# An antibody Fv against a Vibrio BON domain

A lysine projects from a helix of our target, a BON domain-containing protein from Vibrio parahaemolyticus, beside a hydrophobic patch of leucine and methionine. We will follow an antibody Fv that began by spanning both. Every structure and outcome you will see came from computation, and none was tested at the bench.

The target sequence: DSKITTIVKTRLLMDTNVSGTDIDVTTENKTVTLTGKVNSDAEHDLALSIANNTNDVNKVVDKIEVVQ

The starting Fv: VH: QVQLVQSGAEVKKPGASVKVSCKASGYTFTKYAINWVRQAPGQGLEWMGLIFPKDGDINYAQKLQGRVTMTTDTSTSTAYMELRSLRSDDTAVYYCARIYKPDGKSYWGQGTLVTVSS VL: DIQMTQSPSSLSASVGDRVTITCKASQNILNYLGWYQQKPGKAPKRLIYSASSLDSGVPSRFSGSGSGTEFTLTISNLQPEDFATYYCQQTFDLPLTFGQGTKLEIK

This is the structural model for those sequences.
């Protein structure tokens, strides 16, 4: 689970389309929880996609708030 | 402006330890991971590991597992890399780097030469 | 670990040339690939992130392409300051491995 958390965090930092995001990542039993704030629906969708496309992730729990 | 400033060169004997510091400025230290990368003379870049200052999350290259410790001090915005049980093949320039955020340049320390000789 | 294999290991070229450097990953890494330039005695400098996006301040004569397992760095209209060693690095999975490097020399 800690490796999953680390790689999701790394990918979120590398992706230009999730710039300026303040997202916290936690993982338990291969369930990734994303918490925090993004600036658009597009950034929200991308963050979920990055977590869902990470190897060994079974489920993504969405707790992201879109703020304007 | 973002700046990473490393501690000075070190000469060590086999079996000793070295601790390299990397002081960050110009950005929110807890927002990004610090990577450590080394380069032996005439050789390529070798990723050693990374640390997230916010929560202390760490991953080390398997080759170095058990000999390396990475830490941060958020009150001084400083990252540390300690390598123990030094061998002659640990002679290298050691870099700290923040290489993630695409809206700026990659940011690297100036490098710290560690020479291990008897 | 994901192995990153660069080709060629070295090449010679003249000012004004177009050169191509290839990086191959041992597994699919999507677009999580960066390109770095390093001059002797200096820290590396990132040129390209996410396979094809230019870092800030990098000249447009540098371009990256590819996805999956094969990636290319192209330098058009080669300039004297471009003679350096180039590395790819994958950021898809830990450990974040580098290619072995490609030395570009002046002919």
């Amino acid at each position: 689970d800690s490796k999953i958390t680390t790689i999701v965090k790394t990918r979120l930092l590398m992706d230009t389309n999730v710039s300026g995001t303040d997202i916290d990542v936690t993982t338990e039993n291969k369930t990734v929880t994303l918490t925090g704030k993004v600036n658009s629906d597009a950034e929200h969708d991308l963050a979920l996609s990055i977590a869902n496309n990470t190897n060994d992730v079974n489920k993504v729990v969405d707790k992201i708030e879109v703020v304007q | 402006q973002v700046q990473l400033v490393q501690s000075g060169a070190e000469v060590k004997k086999p079996g000793a330890s070295v601790k390299v510091s990397c002081k960050a400025s110009g950005y929110t230290f807890t927002k990004y991971a610090i990577n450590w990368v080394r380069q032996a003379p005439g050789q390529g870049l070798e990723w050693m590991g990374l640390i997230f200052p916010k929560d202390g999350d760490i991953n080390y290259a398997q080759k170095l597992q058990g000999r390396v410790t990475m830490t941060t001090d958020t009150s001084t915005s400083t990252a540390y890399m300690e390598l123990r049980s030094l061998r002659s093949d640990d002679t290298a320039v050691y870099y700290c780097a923040r290489i993630y955020k695409p809206d700026g340049k990659s940011y690297w320390g100036q490098g710290t030469l560690v020479t291990v000789s008897s | 670990d994901i192995q990153m294999t660069q080709s060629p290991s070295s090449l010679s070229a003249s000012v004004g040339d177009r050169v191509t450097i290839t990086c191959k990953a041992s597994q699919n890494i999507l677009n999580y690939l960066g390109w770095y330039q390093q001059k002797p005695g200096k820290a590396p400098k990132r040129l390209i992130y996410s396979a094809s996006s230019l870092d800030s301040g990098v000249p447009s004569r540098f371009s990256g392409s590819g996805s999956g397992t094969e990636f290319t760095l192209t330098i058009s209209n080669l300039q004297p300051e471009d003679f350096a060693t180039y590395y790819c690095q994958q950021t898809f999975d830990l450990p974040l491995t580098f290619g072995q490097g490609t030395k570009l020399e002046i002919k």

HC and LC mark the antibody's heavy and light chains, each numbered sequentially. Each mutant was built on, and compared with, the best design so far, which I'll call the incumbent.

## HC D57R

We begin in CDR-H2, where HC Asp57 hydrogen-bonded to target Thr6 and formed a salt bridge with target Lys9. With D57R in place, the target was predicted to be engaged far worse than by the incumbent. No reliable pose emerged, probably because a positive charge now faced the lysine.

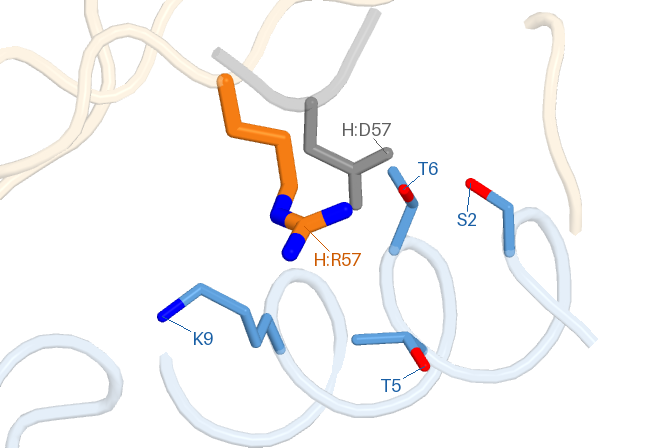
HC D57R near target Thr6 and Lys9, with the old side chain gray, the new one orange and target residues blue. Dashes in these pictures mark polar contacts in a single prediction; some don't hold up in repeat predictions, and the text doesn't count them.

## HC P102K and LC F92D

HC Pro102 rested on target Thr16, while LC Phe92 packed against target Arg11 and hydrogen-bonded to it through the backbone. The predicted binding outcome for P102K with F92D was a loss. The lysine touched target Asn17, and the aspartate added a salt bridge to Arg11. An exposed ion pair may be poor compensation for aromatic packing, though either change could have been responsible.

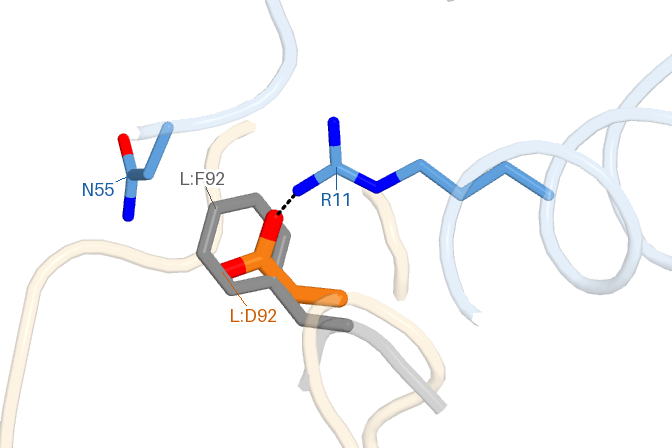
LC F92D beside target Arg11 and Asn55.

## HC F52T

HC Phe52 lay against target Lys9 and Leu13. F52T was a loss for modelled binding, and the complex could not be placed with confidence. Threonine was presumably too short to cover the leucine and the lysine's hydrocarbon stem.

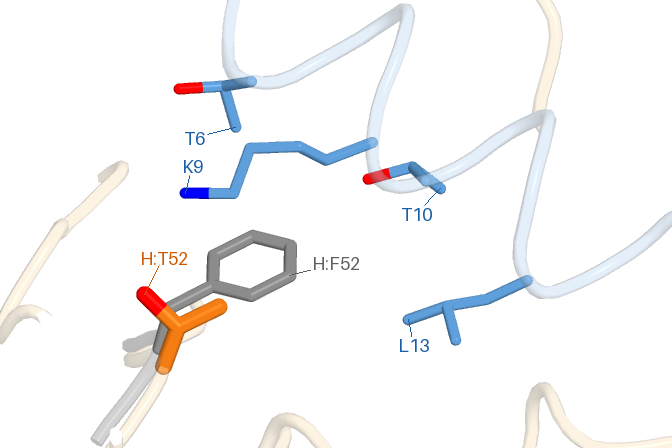
HC F52T, overlaid on the earlier pose, with target Thr6, Lys9, Thr10 and Leu13.

## HC D55F

HC Asp55 supplied the other salt bridge to target Lys9. Once D55F was introduced, the Fv was predicted to bind more loosely. Its pose was uncertain. Phenylalanine cannot form that bridge, so the lysine seemed to favor having both acidic partners.

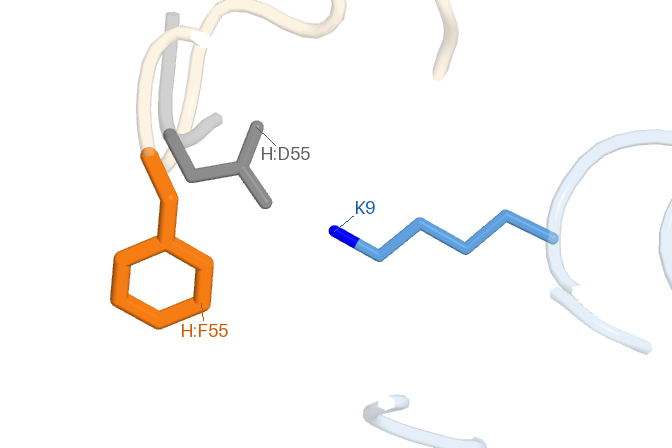
HC D55F next to target Lys9.

## HC F52N

Now back to HC Phe52, the ring on target Lys9 and Leu13. In the presence of F52N, computed binding appeared diminished, again without a dependable pose. Two small polar replacements had now pointed to a need for hydrophobic bulk here.

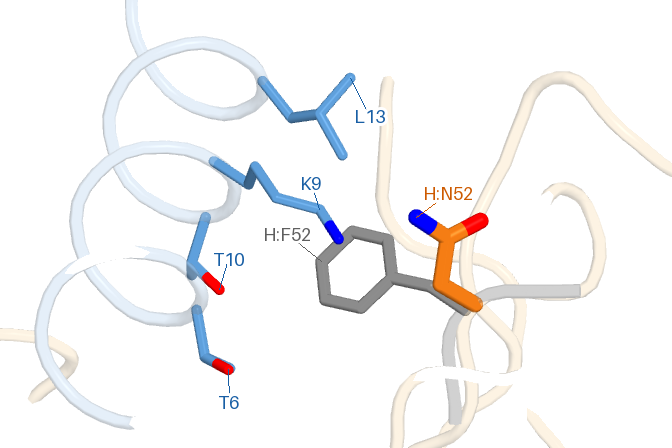
HC F52N, superimposed on the earlier pose, with target Thr6, Lys9, Thr10 and Leu13.

## HC L50F, Y100F and K101T with LC Y49K

HC Leu50 grazed target Thr6 and Thr10, HC Tyr100 packed on target Leu13 and Met14, and HC Lys101 brushed target Leu13, Ser19 and Gly20. LC Tyr49 leaned on target Thr16. Swapping in all four changes gave a weaker predicted binder.

HC Phe50 reached Thr6 and HC Phe100 added Thr10, while HC Thr101 only skimmed Leu13 and LC Lys49 retained Thr16. However, HC Asp57 lost its hydrogen bond to Thr6. The larger ring at HC 50 may have disturbed it, but we cannot separate these changes.

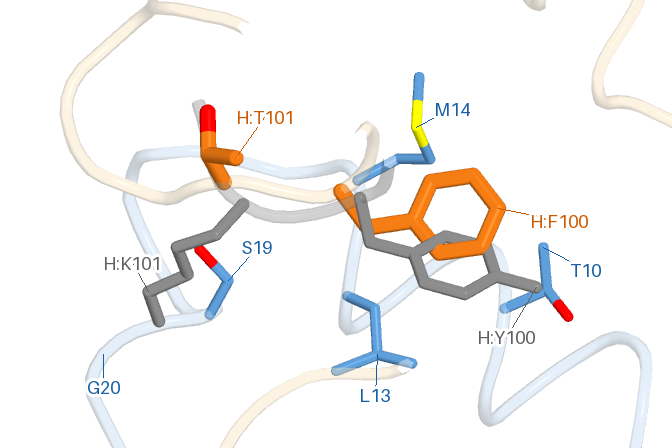
HC Y100F and K101T with target Thr10, Leu13, Met14, Ser19 and Gly20.

## HC Y32D and LC Y49F

HC Tyr32 packed on target Leu13, and LC Tyr49, a framework residue, on target Thr16. With Y32D and Y49F in place, the target was predicted to be engaged better, and this mutant became the incumbent.

HC Asp32 hardly reached Leu13, but LC Phe49 spread across target Asp15, Thr16 and Asn17. LC Tyr32 gained packing and a hydrogen bond with target Asn53, while LC Phe92 stopped packing on target Arg11. The Fv may have settled differently, with credit belonging to the pair.

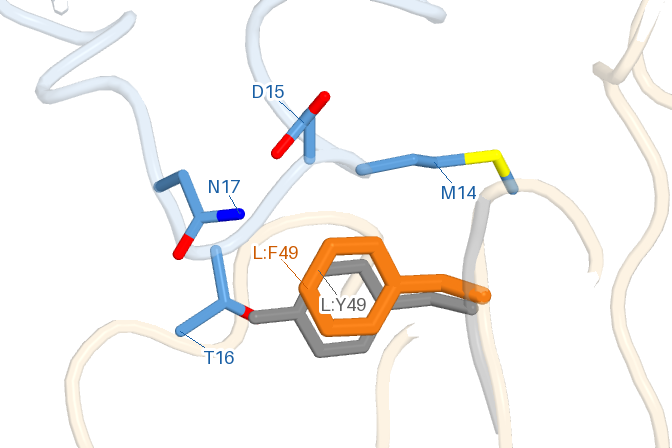
LC Y49F with target Met14, Asp15, Thr16 and Asn17, the old binder overlaid on the new pose.

## HC I99P

In CDR-H3, HC Ile99 touched target Thr10, Leu13 and Met14. Against the new incumbent, the computed binding outcome for I99P was a loss. Proline kept Leu13 and Met14 but gave up Thr10, and HC Tyr100 left Leu13. Thinner coverage of this patch perhaps outweighed the light chain's new contacts with target Asp15 and Arg11.

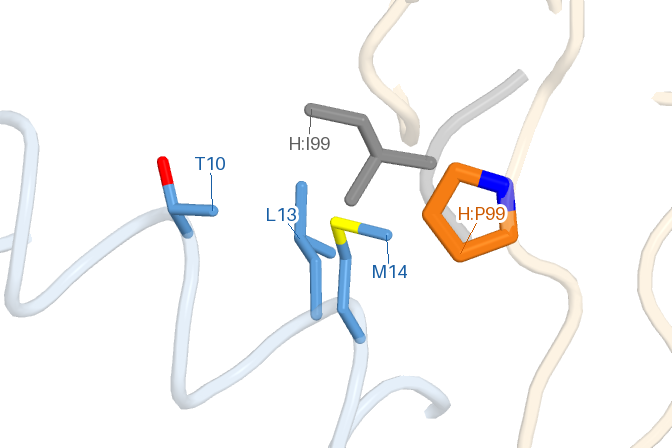
HC I99P against target Thr10, Leu13 and Met14.

## HC A33L

HC Ala33, in CDR-H1, only just reached target Leu13. A33L was roughly binding-neutral in the prediction, so the incumbent stayed. Leucine packed on target Thr10, Leu13 and Met14, but HC Ile99 lost Leu13 and LC Leu94 lost its backbone hydrogen bond to target Lys3. The gains and losses may have cancelled.

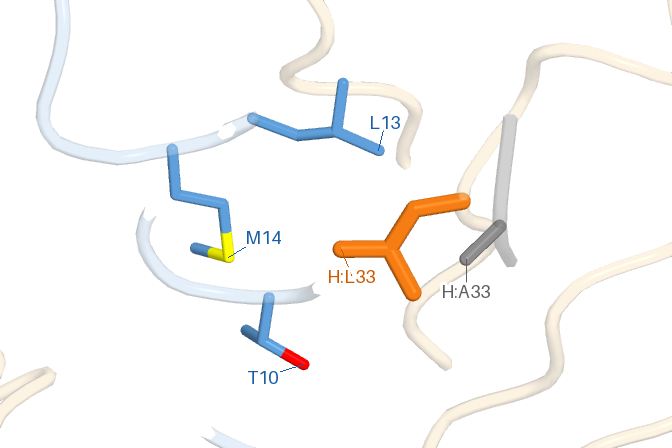
HC A33L facing target Thr10, Leu13 and Met14.

## HC F52L with LC F49L, S50R and L94W

HC Phe52 covered target Lys9 and Leu13. LC Phe49 spanned target Asp15 through Asn17, LC Ser50 grazed Asp15, and LC Leu94 packed on target Lys3, Thr6 and Ile7. Once these changes were made, the Fv was expected to bind more loosely.

LC Arg50 formed a salt bridge with Asp15, and LC Trp94 preserved the packing. But HC Leu52 kept only Lys9, and LC Leu49 only Asp15. Losing two rings plausibly cost more than the bridge returned.

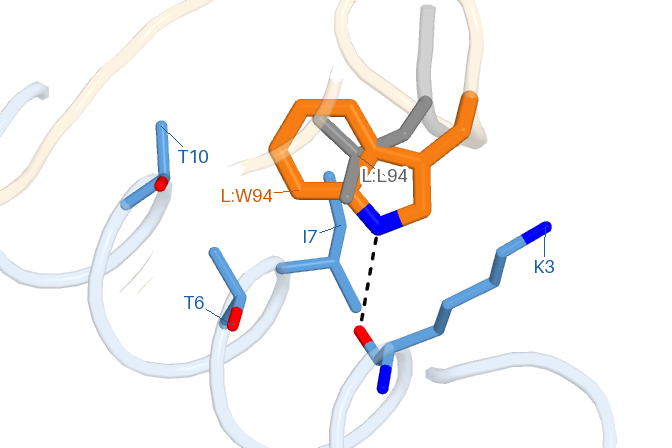
LC L94W among target Lys3, Thr6, Ile7 and Thr10.

## HC I99F and LC F49Y

HC Ile99 sat on target Thr10, Leu13 and Met14, and LC Phe49 on target Asp15 through Asn17. In the presence of I99F and F49Y, modelled binding appeared greatly diminished.

HC Phe99 packed on Met14 alone, which LC Tyr49 merely brushed. Hydrogen bonds from LC Tyr32 to target Asn53 and from LC Arg46 to the Met14 backbone disappeared. A ring may have been too bulky at HC 99, although the restored tyrosine could share the blame.

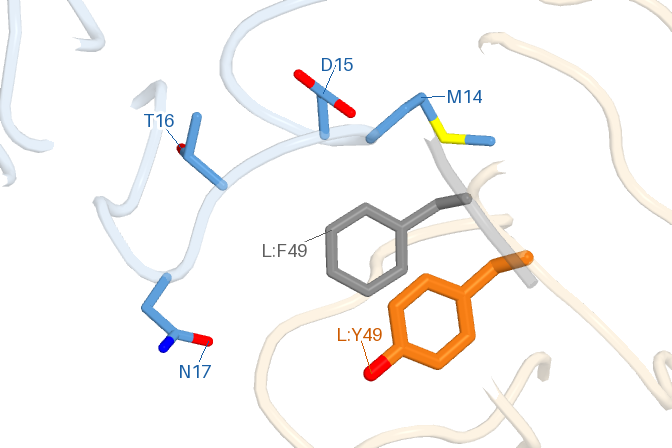
LC F49Y near target Met14, Asp15, Thr16 and Asn17.

## LC L94S

LC Leu94, in CDR-L3, packed on target Lys3, Thr6 and Ile7, with a backbone hydrogen bond to Lys3. Swapping in L94S left a weaker predicted binder. Serine scarcely touched Ile7, and farther away HC Ile99 and Tyr100 lost target Leu13, though HC Lys101 gained it. The leucine's bulk likely helped seat this end of the helix.

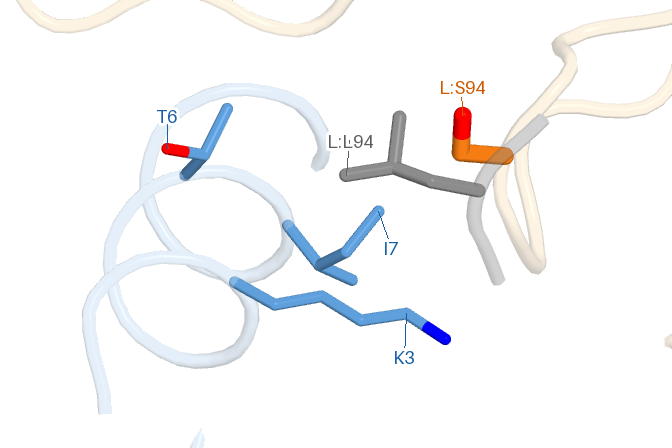
LC L94S beside target Lys3, Thr6 and Ile7.

## LC Y32N

LC Tyr32, in CDR-L1, packed on target Arg11 and Asn53 and hydrogen-bonded to the latter. With Y32N in place, the target was predicted to be engaged better, giving us a new incumbent.

Asparagine hydrogen-bonded to Arg11, and LC Phe92 regained its packing there, although LC Phe49 lost target Asn17. The smaller side chain probably offered the arginine an acceptor while leaving room for the neighboring ring.

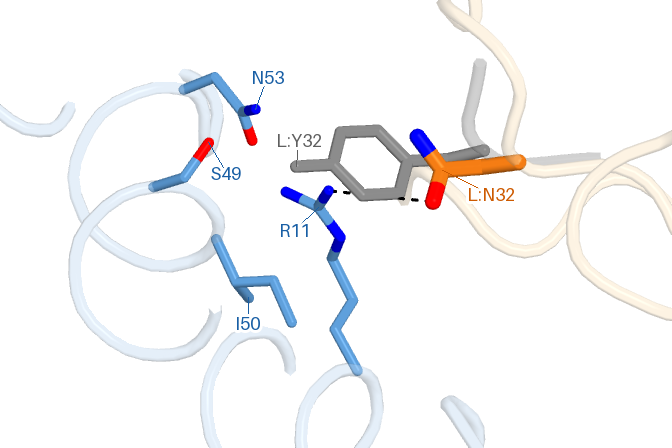
LC Y32N with target Arg11, Ser49, Ile50 and Asn53.

## HC A33L, I99P and P102A with LC D93T

In this incumbent, HC Ala33 grazed target Leu13, HC Ile99 packed on target Leu13 and Met14, and HC Pro102 had no stable contact. LC Asp93 hydrogen-bonded to target Asn55. The predicted binding outcome for the four changes was a gain, and all were carried forward.

HC Leu33 covered target Thr10 and Leu13, while HC Pro99 held Leu13 and Met14, and HC Tyr100 left Leu13. HC Ala102 made no lasting contact, and LC Thr93 only brushed target Ile7. Recall that A33L alone had been neutral and I99P alone a loss. Leucine may have filled space that proline left open, but the other changes, and the new background, could also have mattered.

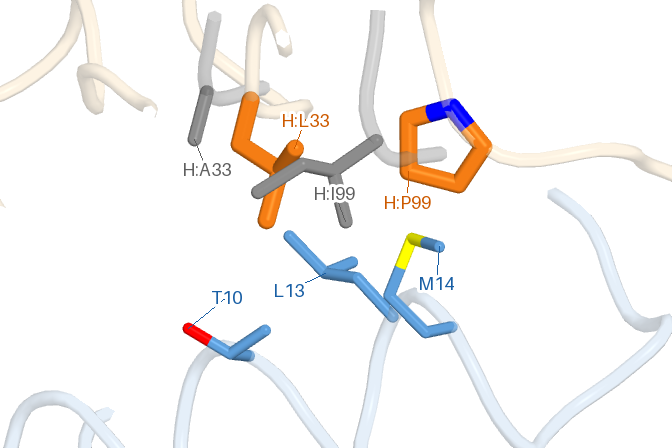
HC I99P and A33L around target Thr10, Leu13 and Met14.

## HC L50W, D57R and K101R with LC L94M

HC Leu50 packed on target Thr10, and HC Asp57 held target Thr6 and Lys9. HC Lys101 touched target Ser19 and hydrogen-bonded to the backbone of target Leu13, while LC Leu94 covered target Thr6, Ile7 and Thr10. This combination was a large loss for predicted binding, with no trustworthy pose. Given its earlier result alone, D57R was the likeliest cause, though the others were not cleared.

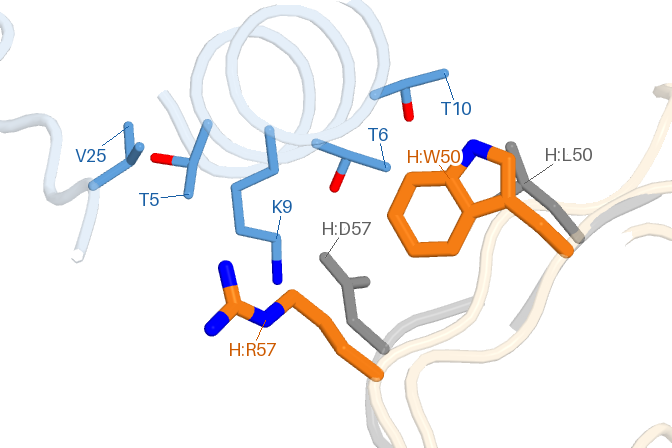
HC D57R and L50W, overlaid on the earlier pose, with target Thr5, Thr6, Lys9, Thr10 and Val25.

## What this target wants

The best design carried HC Y32D, A33L, I99P and P102A with LC Y32N, Y49F and D93T. It was predicted to bind far better than the start, with a confidently modelled interface.

Its sequence: VH: QVQLVQSGAEVKKPGASVKVSCKASGYTFTKDLINWVRQAPGQGLEWMGLIFPKDGDINYAQKLQGRVTMTTDTSTSTAYMELRSLRSDDTAVYYCARPYKADGKSYWGQGTLVTVSS VL: DIQMTQSPSSLSASVGDRVTITCKASQNILNNLGWYQQKPGKAPKRLIFSASSLDSGVPSRFSGSGSGTEFTLTISNLQPEDFATYYCQQTFTLPLTFGQGTKLEIK

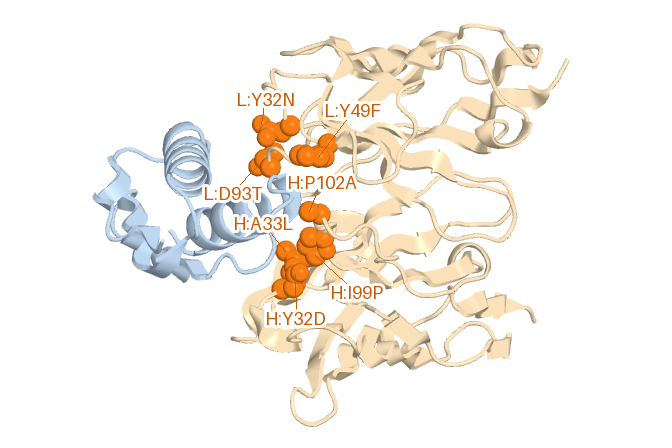
The final complex, target pale blue and binder pale orange, with side chains that differ from the start as orange spheres.

So what did the predictions favor? Around target Lys9, they favored acidic side chains at HC 55 and 57 and an aromatic ring at HC 52, with HC Lys54 pairing with target Asp24 nearby. Over target Thr10, Leu13 and Met14, they favored closely fitted nonpolar groups, with HC Leu33 and Pro99 best regarded as part of a set.

On the light chain, they favored a hydrophobic residue at LC 94 against target Thr6 and Ile7, and a small hydrogen-bond acceptor at LC 32 beside Phe92 for target Arg11. LC Phe49 suited the region around target Asn17, though it was never tested alone.

The predictions argued against a positive charge facing Lys9, small polar residues at HC 52 or LC 94 and, less certainly, a ring at HC 99. Be wary, too, of giving up aromatic packing for a new salt bridge: both mutants that did so were predicted to bind worse.